The target is a bacterial mRNA interferase, with the sequence: MKINQYDIWLADLNPSRGTEPGKTRPVVIVQTDLLNETHLSTLICPITTNVQAEIELLRVHLKKNQLDKLSDVLVDQIRAIDNKRLISRLGQLTKEQQAKLRNNLRIVLDI

The starting design is an 89-residue minibinder: MSKEEIIKKLKKIIEKVLEKIGLKAEVEIGEEPYNFPEDSKYIGIVKDKDEGEYYAFNGKNLEEFEKNAEKLLKEKKDKKNLKVIVFAA

The predicted pose of the binder on its target:
């Protein structure tokens, strides 16, 4: 399995033991590719369809045709997940969105 | 059985379930699945394109795959714009 930074993946963020059919959600890989080759977990930001166009620091807005519904990347909900929770690659952020996400993460994390 | 033959069977199983329950949906073949717990051999993803929601189901064999697909898709009978993607491990 190959995980690349700024890819969008479908992931199971609410697992239960003996996984049954259930809801999953898209996430953005924010972890550096230096780690993605060998690390067993990855850092992600979740994606929501509960878009709020006025929020620019805590959100990166996706374009209408990138996913099936207009969506926002939740910058302040960055978290680590086990790579086994990644299901299927859905696409990738545009270069503009990648730059916005990098800038927003720097500000949110004060780095 | 070849991977192509298995995937064709998975697609036919979903089409049979959809017809049985009276639900219309696109059925596509997916690329390599990544990970599912409990050594699942078959994986399905249901995309609700109107709500932007995603659901997953699996099976260790074709019978379990069909049963879990039917259980999930019955809950979505009111949906108009679904896509089902099937994967074989």

At the site, the binder's third strand pairs with the backbone of a target loop at Gly22 and Thr24, while its second helix rests on target Pro21. The target also offers hydrophobic surface at Leu10, Pro26 and Ile87, and charges at Asp12, Lys23, Asp68, Lys69 and Arg89. All structures and binding effects described here are computed, and none has been measured.

## A56R + D39G

What happens when the binder takes A56R + D39G, in its third strand and a loop respectively? The pair is computed to be favorable, and this variant becomes the current lead.

Binder Ala56 made only a backbone hydrogen bond with target Gly22. Arginine keeps it, forms a salt bridge with target Asp12, bonds to the Gly18 backbone and touches Ile87. Position 39 has no lasting contact either way, so the arginine is the likelier cause, though the two replacements are not tested separately.

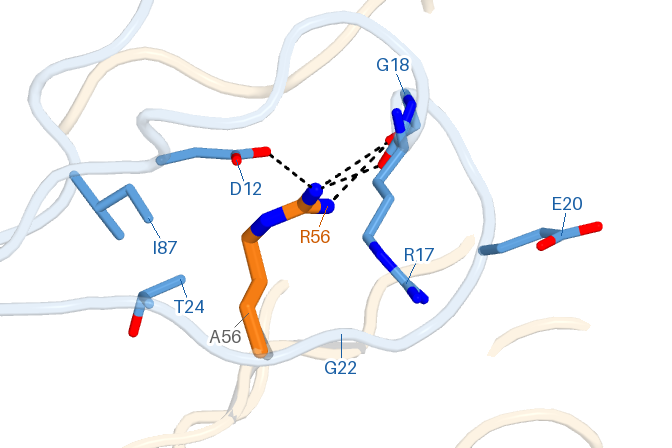
A56R, with the old side chain gray, the new one orange and target residues, including Asp12, Gly18, Gly22 and Ile87, blue. In every panel, a dashed line is a polar contact in that particular model; only those that persist from model to model count as bonds in the text.

## F36P

How does the binder respond to a proline in its loop, F36P? It is predicted to bind more tightly, and the replacement is kept.

In the current lead Phe36 has no persistent target contact, and the proline makes none either. Nearby, binder Glu32 gains a salt bridge and Pro33 a backbone hydrogen bond, both with target Arg89, while contacts with target Trp9 and Lys84 are lost. Proline restricts the backbone and may favor a loop shape that suits this target strand.

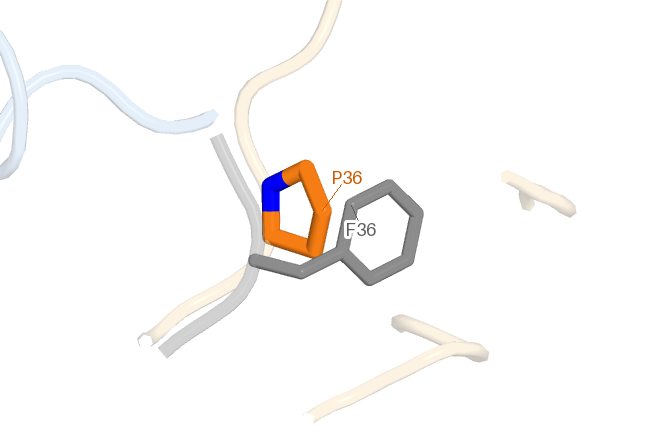
F36P, with no target residue near enough to be drawn.

## Y34F

Does it matter if the same loop loses a hydroxyl through Y34F? Predicted binding is about the same, so the current lead stays.

Binder Tyr34 only grazes target Ile87 and Ser88, whereas phenylalanine settles against Ser88. The hydroxyl appears to contribute little.

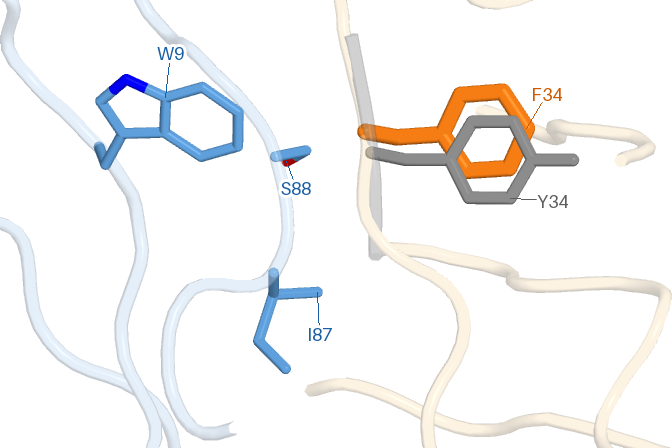
Y34F beside target Trp9, Ile87 and Ser88.

## E53L

What does E53L, in the third strand, do to binding? It is computed to be strongly unfavorable and is dropped.

Binder Glu53 lies against target Lys23 and forms a salt bridge with it. Leucine cannot pair with that charge, a plausible cause of the loss, but the variant cannot be placed reliably on the target, so its contacts are unknown.

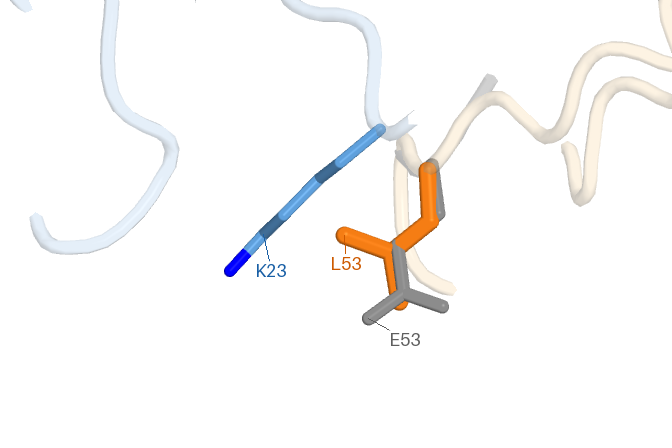
E53L beside target Lys23.

## K49Y

How does an aromatic ring fare in a binder loop, with K49Y? The variant is predicted to bind far more weakly, and Lys49 stays.

The lysine rests against target Asp68, putting a flexible, positive side chain near a negative one. A bulky, neutral tyrosine may suit that spot poorly, although no dependable model of the complex emerges to show how.

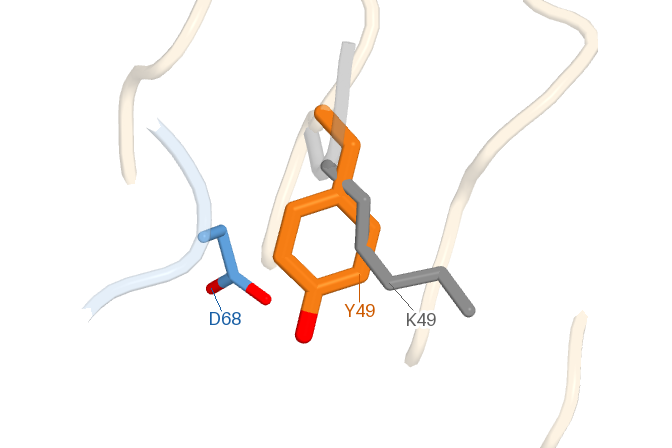
K49Y laid onto the earlier design's pose, beside target Asp68.

## P33L + Y55S

What comes of changing a loop and the third strand together, with P33L + Y55S? The computed effect is very unfavorable, and neither replacement is kept.

Binder Pro33 touches target Trp9 and Arg89, while Tyr55 covers target Gly22 and Lys23. Leucine could loosen the loop, and serine removes a broad ring. With the variant's binding position uncertain, either or both could be responsible.

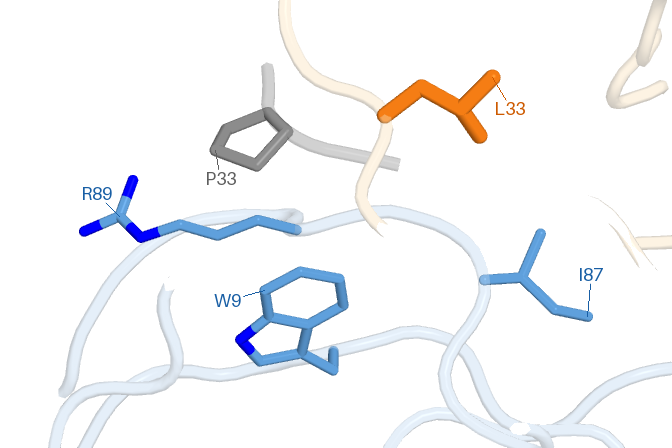
P33L overlaid on the earlier design's pose, with target Trp9, Ile87 and Arg89.

## I43L

Does moving a side-chain branch, with I43L in the second strand, make a difference? Tighter binding is predicted, and the variant becomes the current lead.

Binder Ile43 hardly reaches target Ile87, but leucine packs against it, and binder Tyr34 gains contact with target Ser88. The two side chains are equal in size and both hydrophobic, so the gain probably comes from shape.

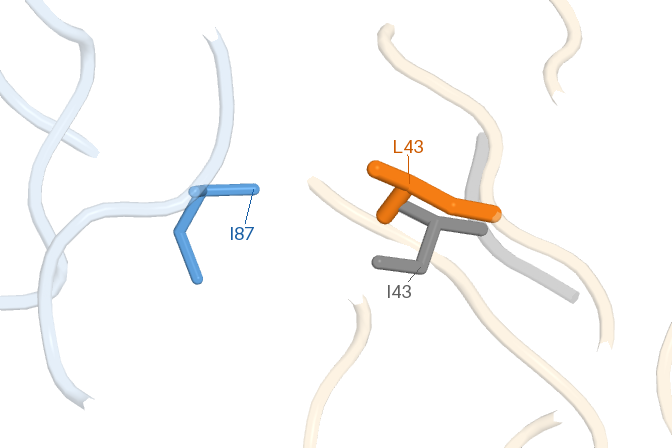
I43L beside target Ile87.

## L72M

What about methionine in the second helix, L72M? This is computed to be unfavorable, so Leu72 remains.

The leucine sits on target Pro21, and methionine touches both Pro21 and Gly22. The contacts alone do not explain the decline, though a more flexible side chain may cost more to hold in place.

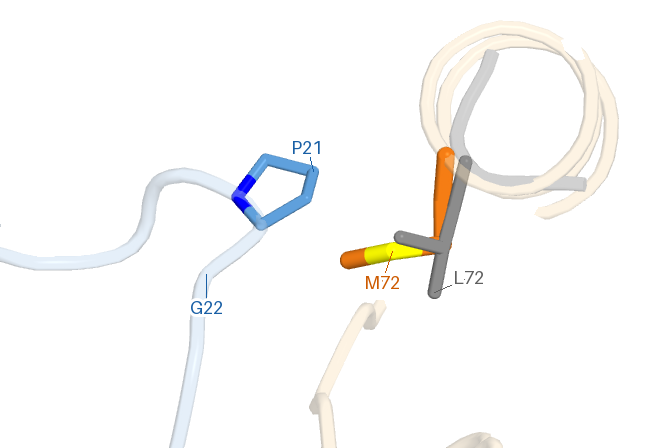
L72M with target Pro21 and Gly22.

## E51Q + N68V

How does the binder take E51Q + N68V, in a loop and the second helix? It is predicted to bind much more weakly, and the pair is discarded.

In the current lead, Glu51 brushes target Thr49 and Lys69, while Asn68 lies on target Pro21 and hydrogen-bonds to the Thr19 backbone. Glutamine removes a charge, and valine's side chain cannot hydrogen-bond and fits helices poorly. No trustworthy pose is available to separate these possibilities.

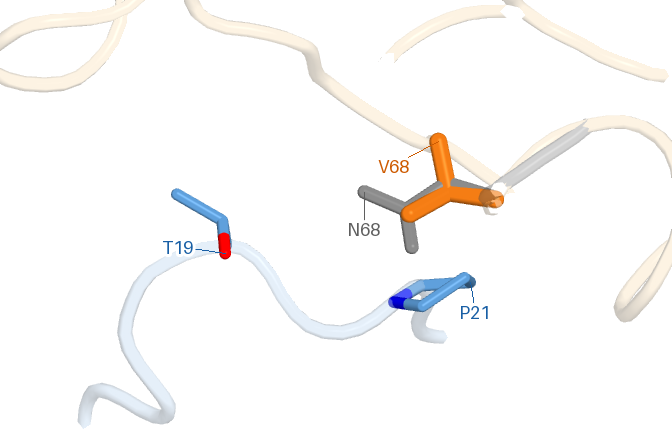
N68V placed on the earlier design's pose, near target Thr19 and Pro21.

## E32W + Y55H

What follows from E32W + Y55H, in a loop and the third strand? The combination is computed to be highly unfavorable and is not carried forward.

Tryptophan cannot reproduce the salt bridge from binder Glu32 to target Arg89, and histidine offers target Gly22 and Lys23 a smaller, more polar ring than binder Tyr55 does. The variant has no reliable placement, so the blame cannot be divided.

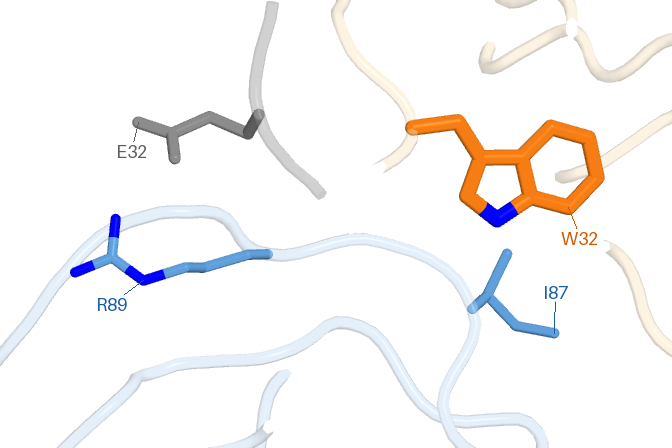
E32W superimposed on the earlier design's pose, with target Ile87 and Arg89.

## E32Y

And if position 32 changes alone, as E32Y? Far weaker binding is predicted, and Glu32 is retained.

Where the glutamate both lay against target Arg89 and paired with its charge, tyrosine holds no stable contact. This suggests that the acidic side chain matters, and that losing it could have been enough to undermine the previous variant too.

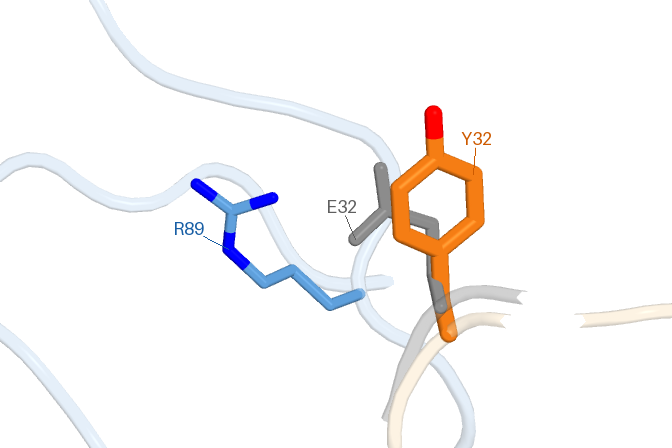
E32Y beside target Arg89.

## R56P

What does proline do in the third strand, with R56P? The replacement is computed to be unfavorable and is set aside.

Binder Arg56 now forms a salt bridge with target Asp12 and hydrogen bonds with the backbone of Glu20 and Gly22. Proline touches target Thr24 and Ile87 but makes none of those bonds, and binder Tyr54 loses its hydrogen bonds to Thr24. Lacking a backbone NH, proline probably disrupts the strand pairing as well as removing the charge.

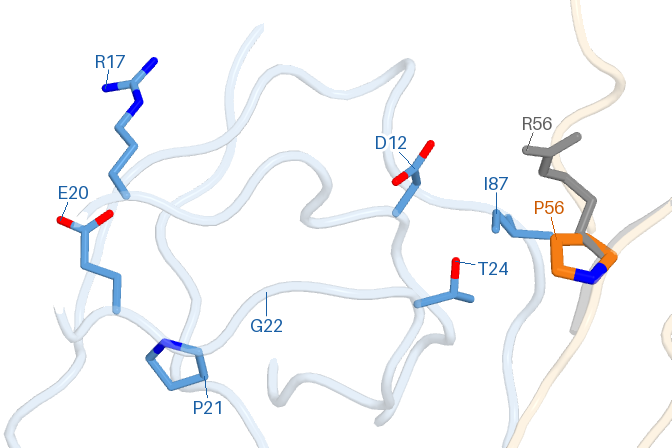
R56P among target residues including Asp12, Glu20, Gly22, Thr24 and Ile87.

## I14V + I29K

How do the first helix and first strand respond to I14V + I29K? The variant is predicted to bind more tightly and takes over as the current lead.

Neither position holds a target contact before or after. Elsewhere, binder Pro37 meets target Ile87, and binder Tyr54 gains packing and a hydrogen bond with target Asp68 while giving up a bond to Thr24. Binder Lys47 loses its salt bridge to Asp68. The effect seems indirect, and the contacts do not reveal its source.

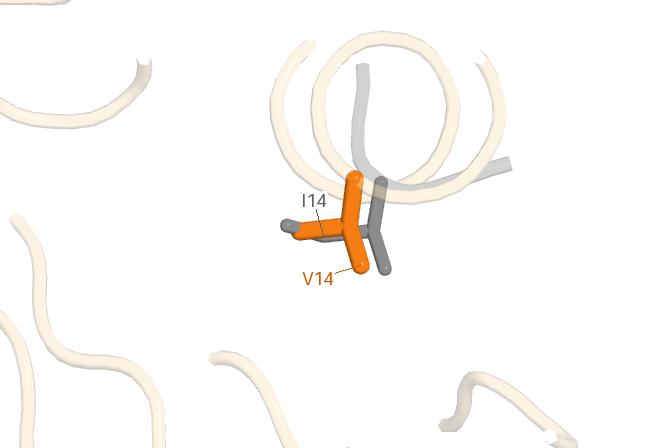
I14V, with no target residue within drawing range.

## I45V + R56L

What is the effect of I45V + R56L, in the second and third strands? Predicted binding is weaker, so the current lead is unchanged.

Valine still touches target Leu10, as binder Ile45 did. Leucine keeps the backbone bond to target Gly22 and packs against Asp12, Thr24 and Ile87, but gives up the Asp12 salt bridge and the bond to Glu20. Binder Glu32 also shifts away from target Arg89. Lost charge pairing is a likely explanation, though valine may contribute.

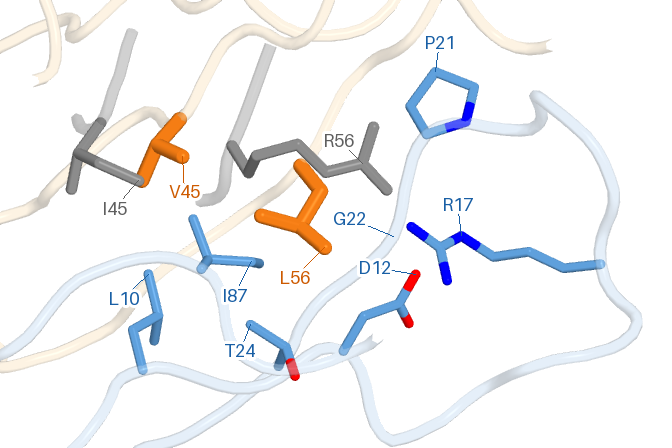
I45V + R56L with target residues including Leu10, Asp12, Gly22, Thr24 and Ile87.

## N35A

What happens when N35A shortens a loop side chain? The result is computed to be strongly unfavorable, and Asn35 stays.

The asparagine touches target Met1, hydrogen-bonds to the Leu86 backbone and pairs its own backbone with Ile87. Alanine makes only glancing contacts, and target Arg89 loses its salt bridge to binder Glu32 and its backbone bond to Pro33. Asn35 thus appears to anchor the surrounding loop, and contacts gained by the binder's strands do not compensate.

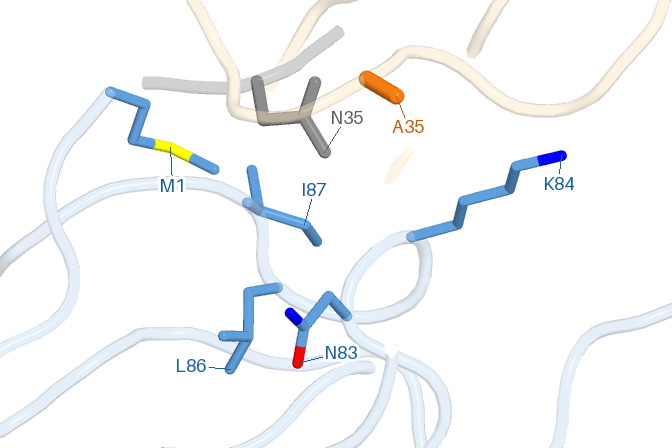
N35A with target Met1, Asn83, Lys84, Leu86 and Ile87.

## P33E + Y34I

How does that loop handle two adjacent replacements, P33E + Y34I? The pair is computed to be roughly neutral and is not adopted.

Glutamate preserves proline's contact with target Trp9 and its backbone bond with Arg89, and also reaches Met1 and Lys2. Isoleucine rests on target Ser88, as tyrosine did. The added contacts bring no net gain, which suggests that backbone pairing matters more here than these particular side chains.

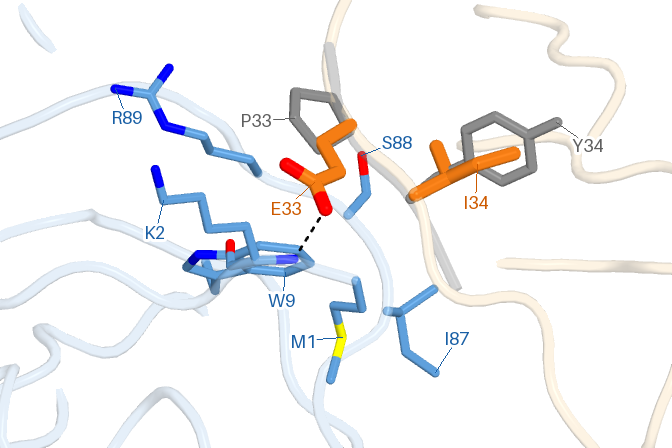
P33E + Y34I with target residues including Met1, Lys2, Trp9, Ser88 and Arg89.

## E51D

Does a shorter acid in a loop, E51D, change anything? The variant is predicted to bind more weakly, and Glu51 is kept.

In the current lead, the glutamate forms a salt bridge with target Lys69. Aspartate carries the same charge but scarcely reaches that lysine, and binder Glu53 loses its packing against target Lys23. Length seems to matter along with charge.

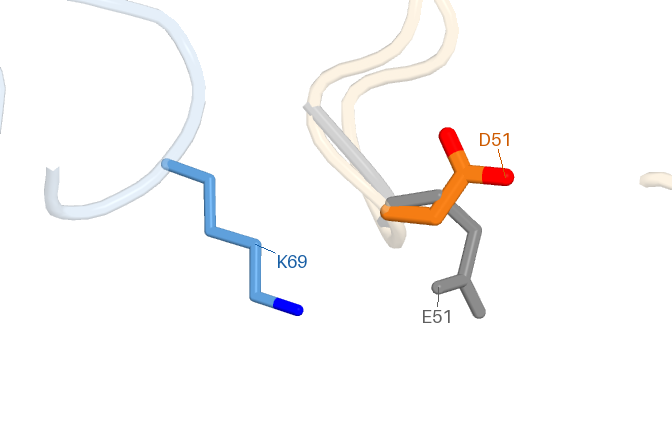
E51D beside target Lys69.

## What the predictions favor

The best design carries I14V + I29K + F36P + D39G + I43L + A56R. It is predicted to bind far more tightly than the start, through a confidently modelled interface.

Its sequence is: MSKEEIIKKLKKIVEKVLEKIGLKAEVEKGEEPYNPPEGSKYLGIVKDKDEGEYYRFNGKNLEEFEKNAEKLLKEKKDKKNLKVIVFAA

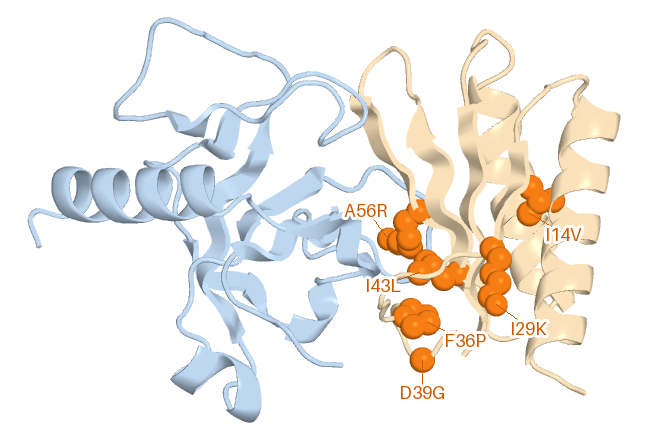
The final complex, with the target pale blue, the binder pale orange and side chains that differ from the start as orange spheres.

The predictions favor a binder strand that pairs with the backbone of target Gly22 and Thr24 and matches the neighboring charges, with Glu53 facing target Lys23 and Arg56 facing target Asp12. In the best design, binder Tyr54 covers target Leu10 and Pro26, Tyr55 lies over Gly22 and Lys23, and Phe57, Asn68 and Leu72 gather around target Pro21.

Along target Leu86 to Arg89, they favor a loop with an acid at binder position 32, a hydrogen-bonding asparagine at 35 and proline at 36, supported by leucine at 43 against target Ile87. Position 34 is more tolerant. Near target Asp68 and Lys69, long side chains of opposite charge are preferred, namely binder Lys49 and Glu51.

The changes to avoid, by these predictions, are swapping those charged residues for hydrophobic or aromatic ones, shortening binder Asn35 or Glu51, placing methionine at 72 and putting proline at 56 in the pairing strand.